# Designing an antibody Fv against a resolvase

A single tyrosine is the only aromatic residue at this site on a resolvase from Gammaproteobacteria. It sits on a helix, just before a loop offering proline, valine, glutamine and arginine side chains.

Target sequence: MLSAGLASARARGRNGGRPYKMTPVKLRLAMASMGQSETKVSTLCQELGITRQTLYRHISPVGQLRADGIKLLNRG

Starting antibody: VH: QVQLVQSGAEVKKPGASVKVSCKASGYNIELFLSHWVRQAPGQGLEWMGRIAHGDTENKYAPRLQDRVTMTRDTSTSTVYMELSSLRSEDTAVYYCARLDNPPKSYWGQGTTVTVSS VL: DVVMTQSPLSLPVTLGQPASISCKSSQSLLYEDGYNYLNWFQQRPGQSPRRLIYEASNRDSGVPDRFSGSGSGTDFTLKISRVEAEDVGVYYCMQDLQYPLTFGQGTRLEIK

The two are predicted to dock like this:
């Protein structure tokens, strides 16, 4: 049943308003996926409940952390 | 402070393998990519591959992927690069590096590997 | 693979004068996030490489402001506004948009 999880993620995205807050858990999940050839960024963002803009502030296409990503993980 | 300290120089014969270590201090090696870059005498820099964080699959340069393996030991905060079936063309200085943006890049001091008969 | 081509390969410069190094990529390094994934490294004689510039134009910590990067897409430039003796070495551009990461051939800067 493809649609249940995906529909839930899309509903939260529409109703969330501002860019969803990146968390250490979400960032670690993104780090496991970014830089993999099969990763579709749009799907990743939908599943994590974050925007592309939020994702890109934290991590590069090849999986390198950016300033916001380093700052978030240093907070603990 | 972040430091990367590599194992000492190696002399190998063609057909052998070499395993270079890079001990990291000042950060958690599970959270950052660890790159390996080599430089043959008088030549430019060649990216060899990187160790991913967590369970993510490593990436290797296509030219080397049949012969290179990169691993890490989190208990000793050490990353390794092993190159097999060595040839004279593999004579180079081997560097480990962390390349996240910002504040700066961090590099090991380099490990000279000499392959000669 | 993204091919990185530097020019010139050898660059003699008079102390105190500007220097300029070109790097061209075989495909655009400008990603959908608006960033150019182009880096500049310096390698002084006998030393490990050191990053100077990331994302085409941002200086790494501790890099003097006489170093500046510019360009977008496929054409990039590293400039040194006033060359000092400590700037002798080889300069490399590198792309980190996609794997494998690739370097230019290097530009050797010398004081003449």
């Amino acid at each position: 049943m493809l649609s249940a999880g995906l529909a839930s993620a899309r509903a939260r995205g529409r109703n969330g308003g501002r860019p969803y807050k990146m968390t250490p858990v979400k960032l670690r999940l993104a780090m496991a996926s970014m830089g993999q050839s099969e990763t579709k960024v749009s799907t990743l963002c939908q599943e994590l409940g974050i925007t592309r803009q939020t994702l890109y502030r934290h991590i590069s296409p090849v999986g390198q952390l950016r300033a916001d990503g380093i700052k978030l993980l240093n907070r603990g | 402070q972040v430091q990367l300290v590599q194992s000492g120089a190696e002399v190998k014969k063609p057909g052998a393998s070499v395993k270079v270590s890079c001990k990291a201090s000042g950060y958690n090696i599970e959270l950052f990519l660890s790159h390996w870059v080599r430089q043959a005498p008088g030549q430019g820099l060649e990216w060899m591959g990187r160790i991913a964080h967590g369970d993510t699959e490593n990436k290797y340069a296509p030219r080397l992927q049949d012969r290179v393996t990169m691993t890490r030991d989190t208990s000793t905060s050490t990353v390794y690069m092993e190159l097999s079936s060595l040839r004279s063309e593999d004579t180079a200085v081997y560097y480990c590096a962390r390349l996240d943006n910002p504040p700066k890049s961090y590099w090991g001091q380099g490990t000279t590997v000499t392959v000669s008969s | 693979d993204v091919v990185m081509t530097q020019s010139p390969l050898s660059l003699p410069v008079t102390l105190g004068q500007p220097a300029s190094i070109s790097c061209k990529s075989s495909q655009s390094l400008l990603y959908e996030d608006g960033y150019n994934y182009l880096n500049w490294f310096q390698q002084r004689p006998g030393q490990s490489p050191r990053r100077l510039i990331y994302e085409a134009s941002n200086r790494d910590s501790g890099v003097p402001d006489r170093f500046s990067g510019s360009g977008s897409g496929t054409d990039f430039t590293l400039k040194i506004s006033r060359v000092e003796a400590e700037d002798v070495g080889v300069y490399y551009c590198m792309q980190d948009l996609q794997y494998p990461l690739t370097f230019g051939q290097g530009t050797r800067l010398e004081i003449k």

All structures and binding outcomes here come from computation, not measurement. Numbering is sequential along each chain. Antibody residues are marked VH or VL, and unmarked residues belong to the target. Each variant is made from, and compared with, the best design so far, the incumbent.

## Variant 1

Changing VH Lys59 to Ser, VL Tyr37 to Leu and VL Tyr99 to Ser is computed to be strongly unfavorable. In the starting design, VL Tyr37 rests against Ser60 and Pro61, while VL Tyr99 hydrogen-bonds to the Val62 backbone. The variant has no reliable pose, so lost aromatic cover of this loop is only a plausible cause.

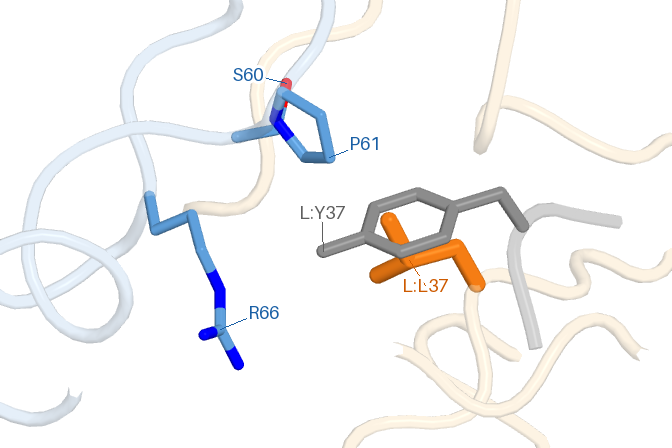
VL Tyr37 to Leu near Ser60, Pro61 and Arg66, with the old side chain gray, the new orange and target residues blue. Dashes in these pictures mark polar contacts in a single prediction; the text counts only contacts that most of the models share.

## Variant 2

VH His53 to Ile, with VL Glu55 to Lys and VL Tyr99 to Val, is computed to be unfavorable. Its placement is uncertain. However, isoleucine cannot reproduce the histidine's hydrogen bonds to the Met31 and Gly63 backbone, and lysine may repel Arg66, the glutamate's salt-bridge partner.

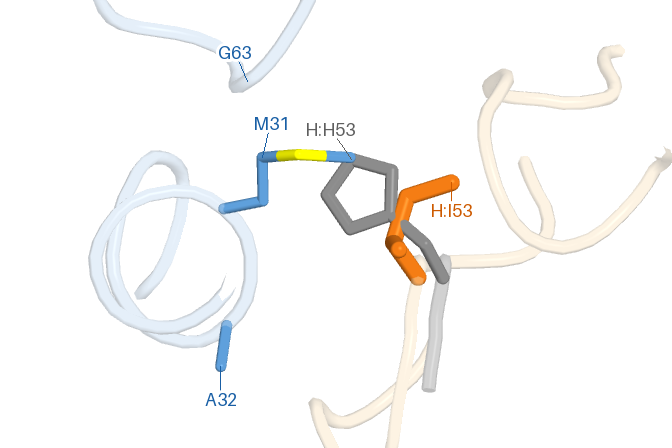
VH His53 to Ile, laid onto the incumbent's pose, near Met31, Ala32 and Gly63.

## Variant 3

Together, VH Arg50 to Ile, VL Tyr31 to Ile and VL Leu101 to Trp are computed to be unfavorable. No dependable structure emerges. Of the three original residues, only VL Tyr31 makes substantial contact, lying against Tyr56 and Pro61 and hydrogen-bonding to Tyr56. Isoleucine lacks both its ring and its hydroxyl.

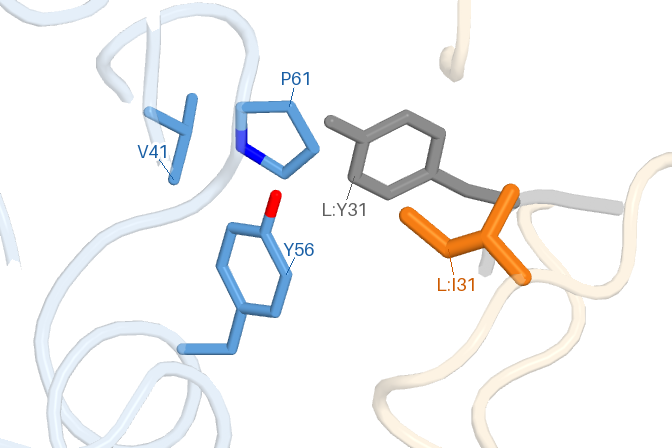
VL Tyr31 to Ile beside Val41, Tyr56 and Pro61.

## Variant 4

The combination of VH Leu31 to Asn, VH Leu33 to Asp and VL Tyr37 to Leu is computed to be highly unfavorable. VH Leu31 normally touches Leu73, and VH Leu33 covers Gly63 and Gln64. Burying a charge there could be costly, though the new geometry is unresolved.

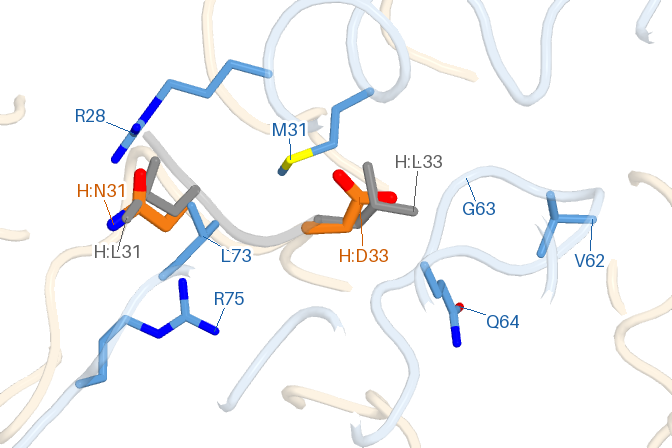
VH Leu31 to Asn and VH Leu33 to Asp near Gly63, Gln64 and Leu73.

## Variant 5

Changing VH Leu99 to Tyr, VH Pro102 to His and VL Tyr37 to Val is computed to be unfavorable. Both VH replacements keep similar contacts, but the short valine loses Ser60 and hardly reaches Pro61. VH Asp100 also loses its hydrogen bond to the Leu65 backbone. Either loss may contribute.

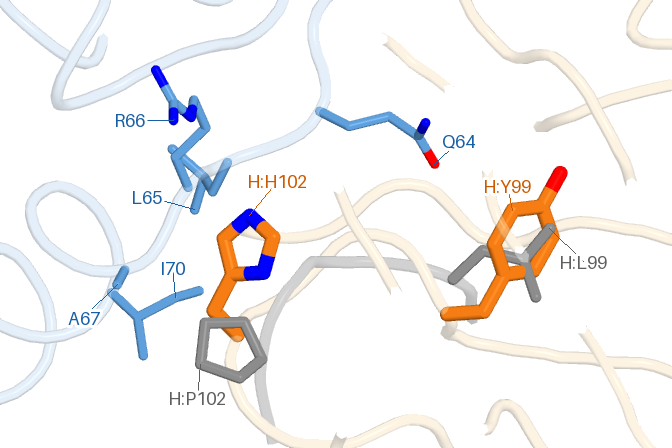
VH Pro102 to His and VH Leu99 to Tyr near Gln64 and Ala67.

## Variant 6

With VH Leu33 to Tyr, VH Asn101 to Arg and VL Tyr99 to Asp, the result is computed to be strongly unfavorable. The complex cannot be modelled with confidence. Tyrosine might crowd Gly63 and Gln64, while aspartate would offer nonpolar Val62 a charge in place of a ring.

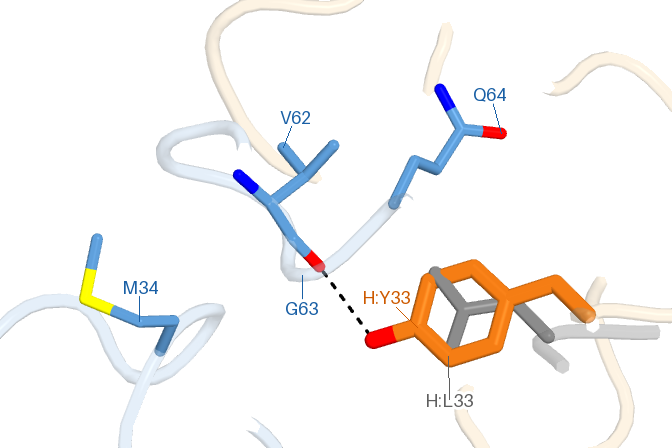
VH Leu33 to Tyr beside Val62, Gly63 and Gln64.

## Variant 7

VH Phe32 to Val, VH Asp100 to Leu and VL Tyr99 to Leu are jointly computed to be unfavorable. The valine loses Leu65. The leucines touch Gln64 and Val62 respectively, but give up hydrogen bonds to the loop backbone. Although VH Arg50 gains one, VH Asn101 loses its bond to Leu65 and VL Tyr31 its bond to Tyr56. Nonpolar contact seems a poor substitute for this network.

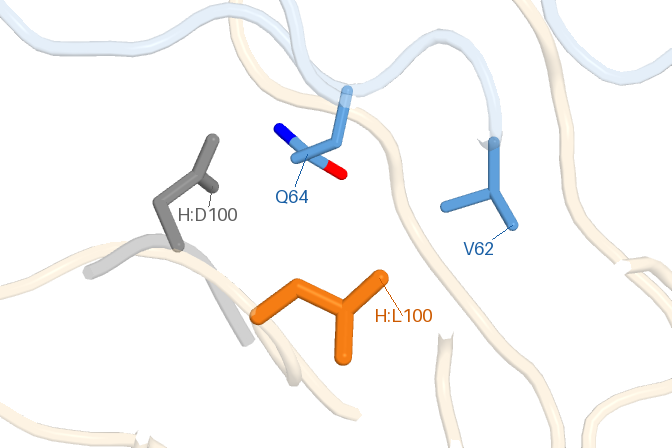
VH Asp100 to Leu near Val62 and Gln64, with the incumbent laid onto the new pose.

## Variant 8

Combining VH Glu57 to His, VL Glu32 to Trp and VL Tyr99 to Val is computed to be very unfavorable. VL Glu32 ordinarily forms a salt bridge with Arg52 and a hydrogen bond with Tyr56. Neutral tryptophan cannot supply that charge pair, but without a trustworthy pose the cause stays open.

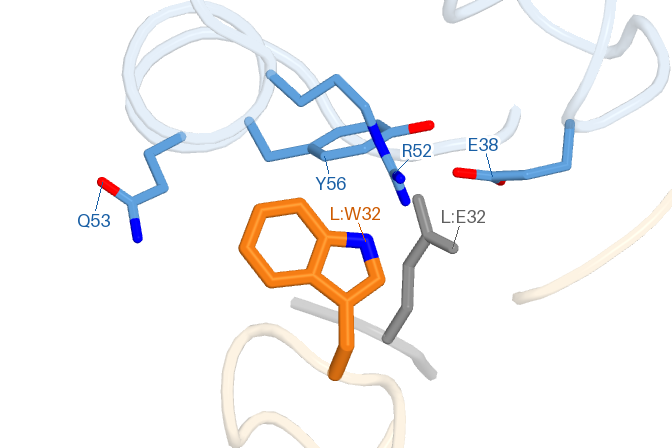
VL Glu32 to Trp near Arg52 and Tyr56.

## Variant 9

Changing VH Glu57 to Lys, VH Leu99 to His and VL Glu55 to Gln is computed to be favorable. Histidine settles against Gln64, which leucine only grazed, and lysine may suit the nearby acidic Glu38, although no salt bridge appears here. VH Leu31 gains contact with Leu65, and VH Lys59 with Gln36.

These gains apparently outweigh losses that include the VL Glu55 bridge to Arg66 and hydrogen bonds from VH His35 and VH Asp100. No single change can take the credit, and all three enter the new incumbent.

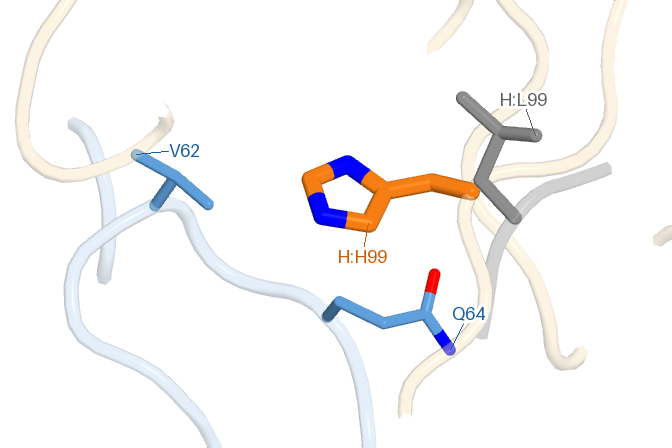
VH Leu99 to His beside Val62 and Gln64.

## Variant 10

VH Leu31 to Asp, VH His53 to Ala and VH Pro102 to Ser are computed to be about neutral together. Aspartate trades contact with Leu65 for a salt bridge to Arg28, alanine still touches Met31, and serine reaches Ala67. New hydrogen bonds to Gln64 also form, so the contacts do not explain the lack of gain. The incumbent stays.

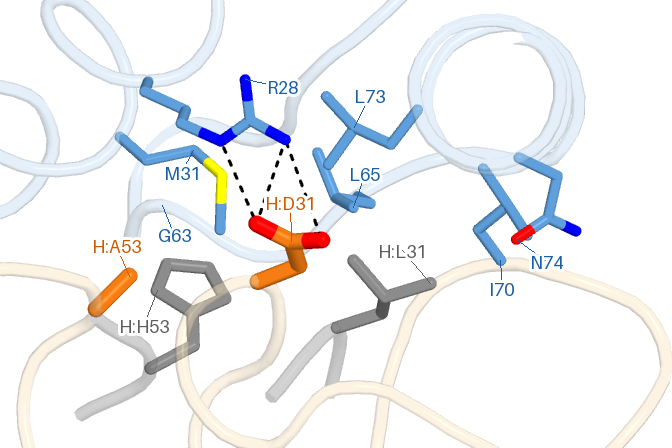
VH Leu31 to Asp and VH His53 to Ala near Arg28, Met31 and Leu73.

## Variant 11

The set of VH Leu31 to Ile, VH Phe32 to Tyr and VL Tyr31 to Thr is computed to be unfavorable. Isoleucine shifts from Leu65 and Leu73 to Ile70, which either ring at VH position 32 also touches. Threonine holds neither Tyr56 nor Pro61, probably because it is too short.

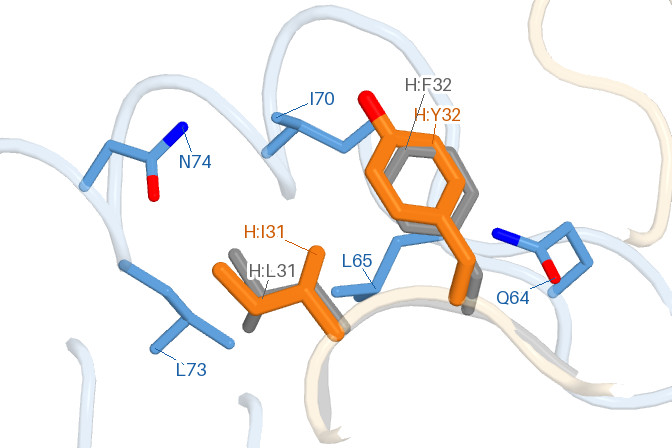
VH Leu31 to Ile and VH Phe32 to Tyr near Leu65, Ile70 and Leu73.

## Variant 12

Changing VH Leu31 to Asn, VH Arg50 to Trp and VL Asp96 to Tyr is computed to be highly unfavorable. No clear binding mode results. Asparagine may match Leu65 and Leu73 less well than leucine does, and two large rings could crowd Val62, which their predecessors only brush.

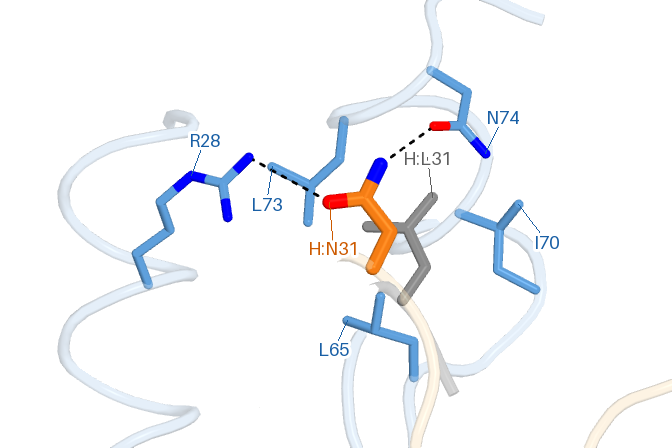
VH Leu31 to Asn near Arg28, Leu65 and Leu73.

## Variant 13

Together, VH Phe32 to Tyr, VL Tyr37 to Thr and VL Asp96 to Ser are computed to be strongly unfavorable. Contact with Ile70 persists, but threonine loses the hydrogen bond to Arg66 and most contact with Pro61. VL Asp33 also leaves Tyr56. Added contacts with Gln64 apparently cannot compensate.

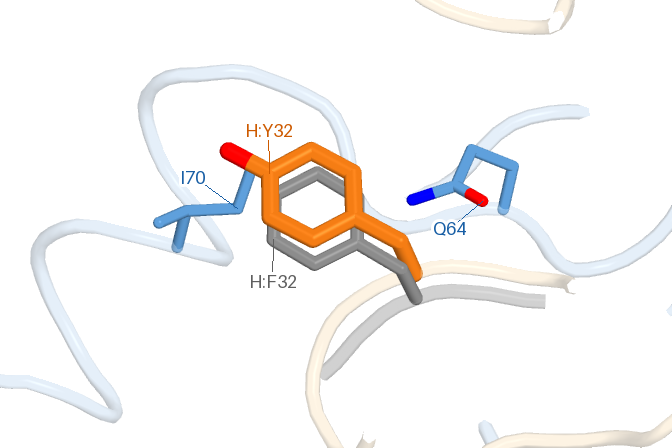
VH Phe32 to Tyr beside Gln64 and Ile70.

## Variant 14

VH Thr56 to Gly, with VH Pro102 to Ser and VL Gln55 to Glu, is computed to be favorable. Glutamate restores the Arg66 salt bridge, and serine meets Ala67. Glycine gives up a hydrogen bond to the Met31 backbone, but VH His53 makes one instead, while VH His35 and VH Asn101 bond to Gln64.

The serine also appears in neutral variant 10, so its own contribution is unclear. All three changes pass into the incumbent.

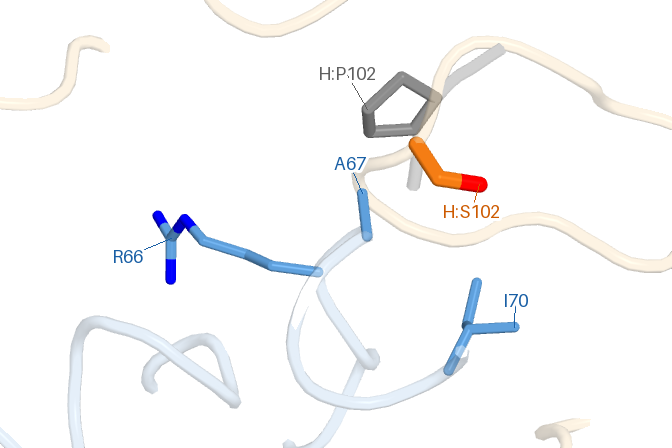
VH Pro102 to Ser near Arg66, Ala67 and Ile70, with the previous incumbent laid onto the new pose.

## Variant 15

Changing VH Leu33 to Asn, VH His53 to Ala and VH Lys104 to His is computed to be unfavorable. Asparagine barely reaches Gln64, which also loses its bond to VH His35, and alanine forfeits the Met31 hydrogen bond. Since variant 10 tolerates that alanine, its cost may depend on context, or the asparagine may matter more.

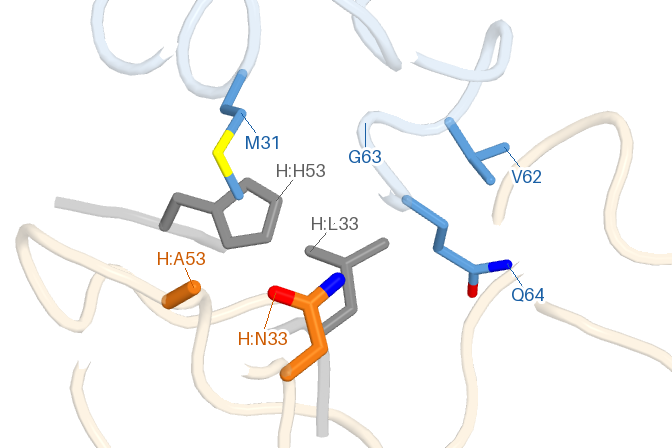
VH Leu33 to Asn and VH His53 to Ala near Met31, Gly63 and Gln64.

## Variant 16

With VH Phe32 to Val, VH Leu33 to Pro and VL Tyr31 to Phe, the design is computed to be unfavorable. The smaller VH residues only skim Ile70 and Gln64. Phenylalanine preserves packing against Tyr56 and Pro61 but cannot hydrogen-bond to Tyr56, and VL Glu32 loses its bond there too. Both size and the hydroxyl may matter.

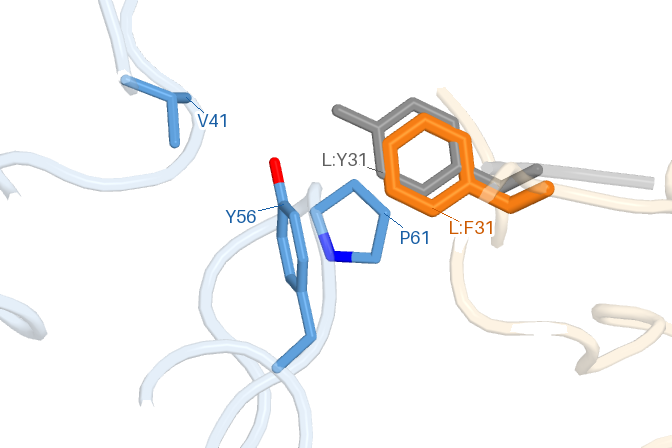
VL Tyr31 to Phe beside Val41, Tyr56 and Pro61.

## Variant 17

VH Gly56 to Val, VL Tyr31 to Arg and VL Glu32 to His are jointly computed to be very unfavorable. Valine gains contact with Ala32, and arginine still hydrogen-bonds to Tyr56 but no longer lies against it. Histidine loses both Tyr56 and the Arg52 salt bridge. A more positive surface probably suits Arg52 poorly.

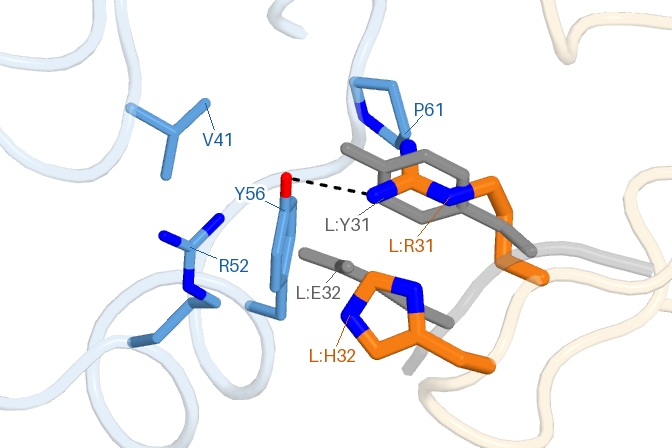
VL Tyr31 to Arg and VL Glu32 to His near Arg52, Tyr56 and Pro61.

## What the target wants

The best design overall is variant 14: VH: QVQLVQSGAEVKKPGASVKVSCKASGYNIELFLSHWVRQAPGQGLEWMGRIAHGDGKNKYAPRLQDRVTMTRDTSTSTVYMELSSLRSEDTAVYYCARHDNSPKSYWGQGTTVTVSS VL: DVVMTQSPLSLPVTLGQPASISCKSSQSLLYEDGYNYLNWFQQRPGQSPRRLIYEASNRDSGVPDRFSGSGSGTDFTLKISRVEAEDVGVYYCMQDLQYPLTFGQGTRLEIK

It differs from the start by VH Thr56 to Gly, VH Glu57 to Lys, VH Leu99 to His and VH Pro102 to Ser. It is computed to be far more favorable than the start, with moderate confidence in the interface.

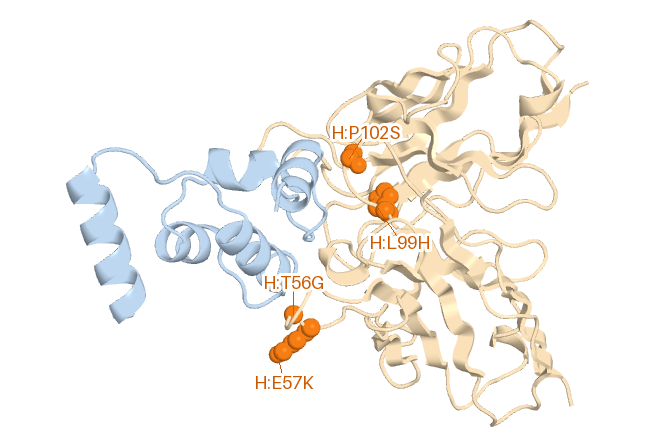
The final complex, with the target pale blue, the antibody pale orange and side chains differing from the start as orange spheres.

The predictions favor tyrosines at VL positions 31, 37 and 99, combining ring contact with hydrogen bonds around Tyr56, Pro61, Val62 and Arg66. They also favor complementary charges: VL Glu32 for Arg52, VL Asp33 and VL Glu55 for Arg66, and VH Lys57 for Glu38.

In the preferred model, Gln64 receives packing from VH Leu33 and hydrogen bonds from VH His35, VH Asn101 and VL Asp96. Aromatic VH Phe32 covers Ile70, small VH Ser102 meets Ala67, and VH His53 bonds to the Met31 backbone.

The predictions argue against shrinking the VL tyrosines, removing the charge of VL Glu32, or making VH Leu33 polar, aromatic or proline. Because every variant combines changes, these preferences for individual positions remain inferences.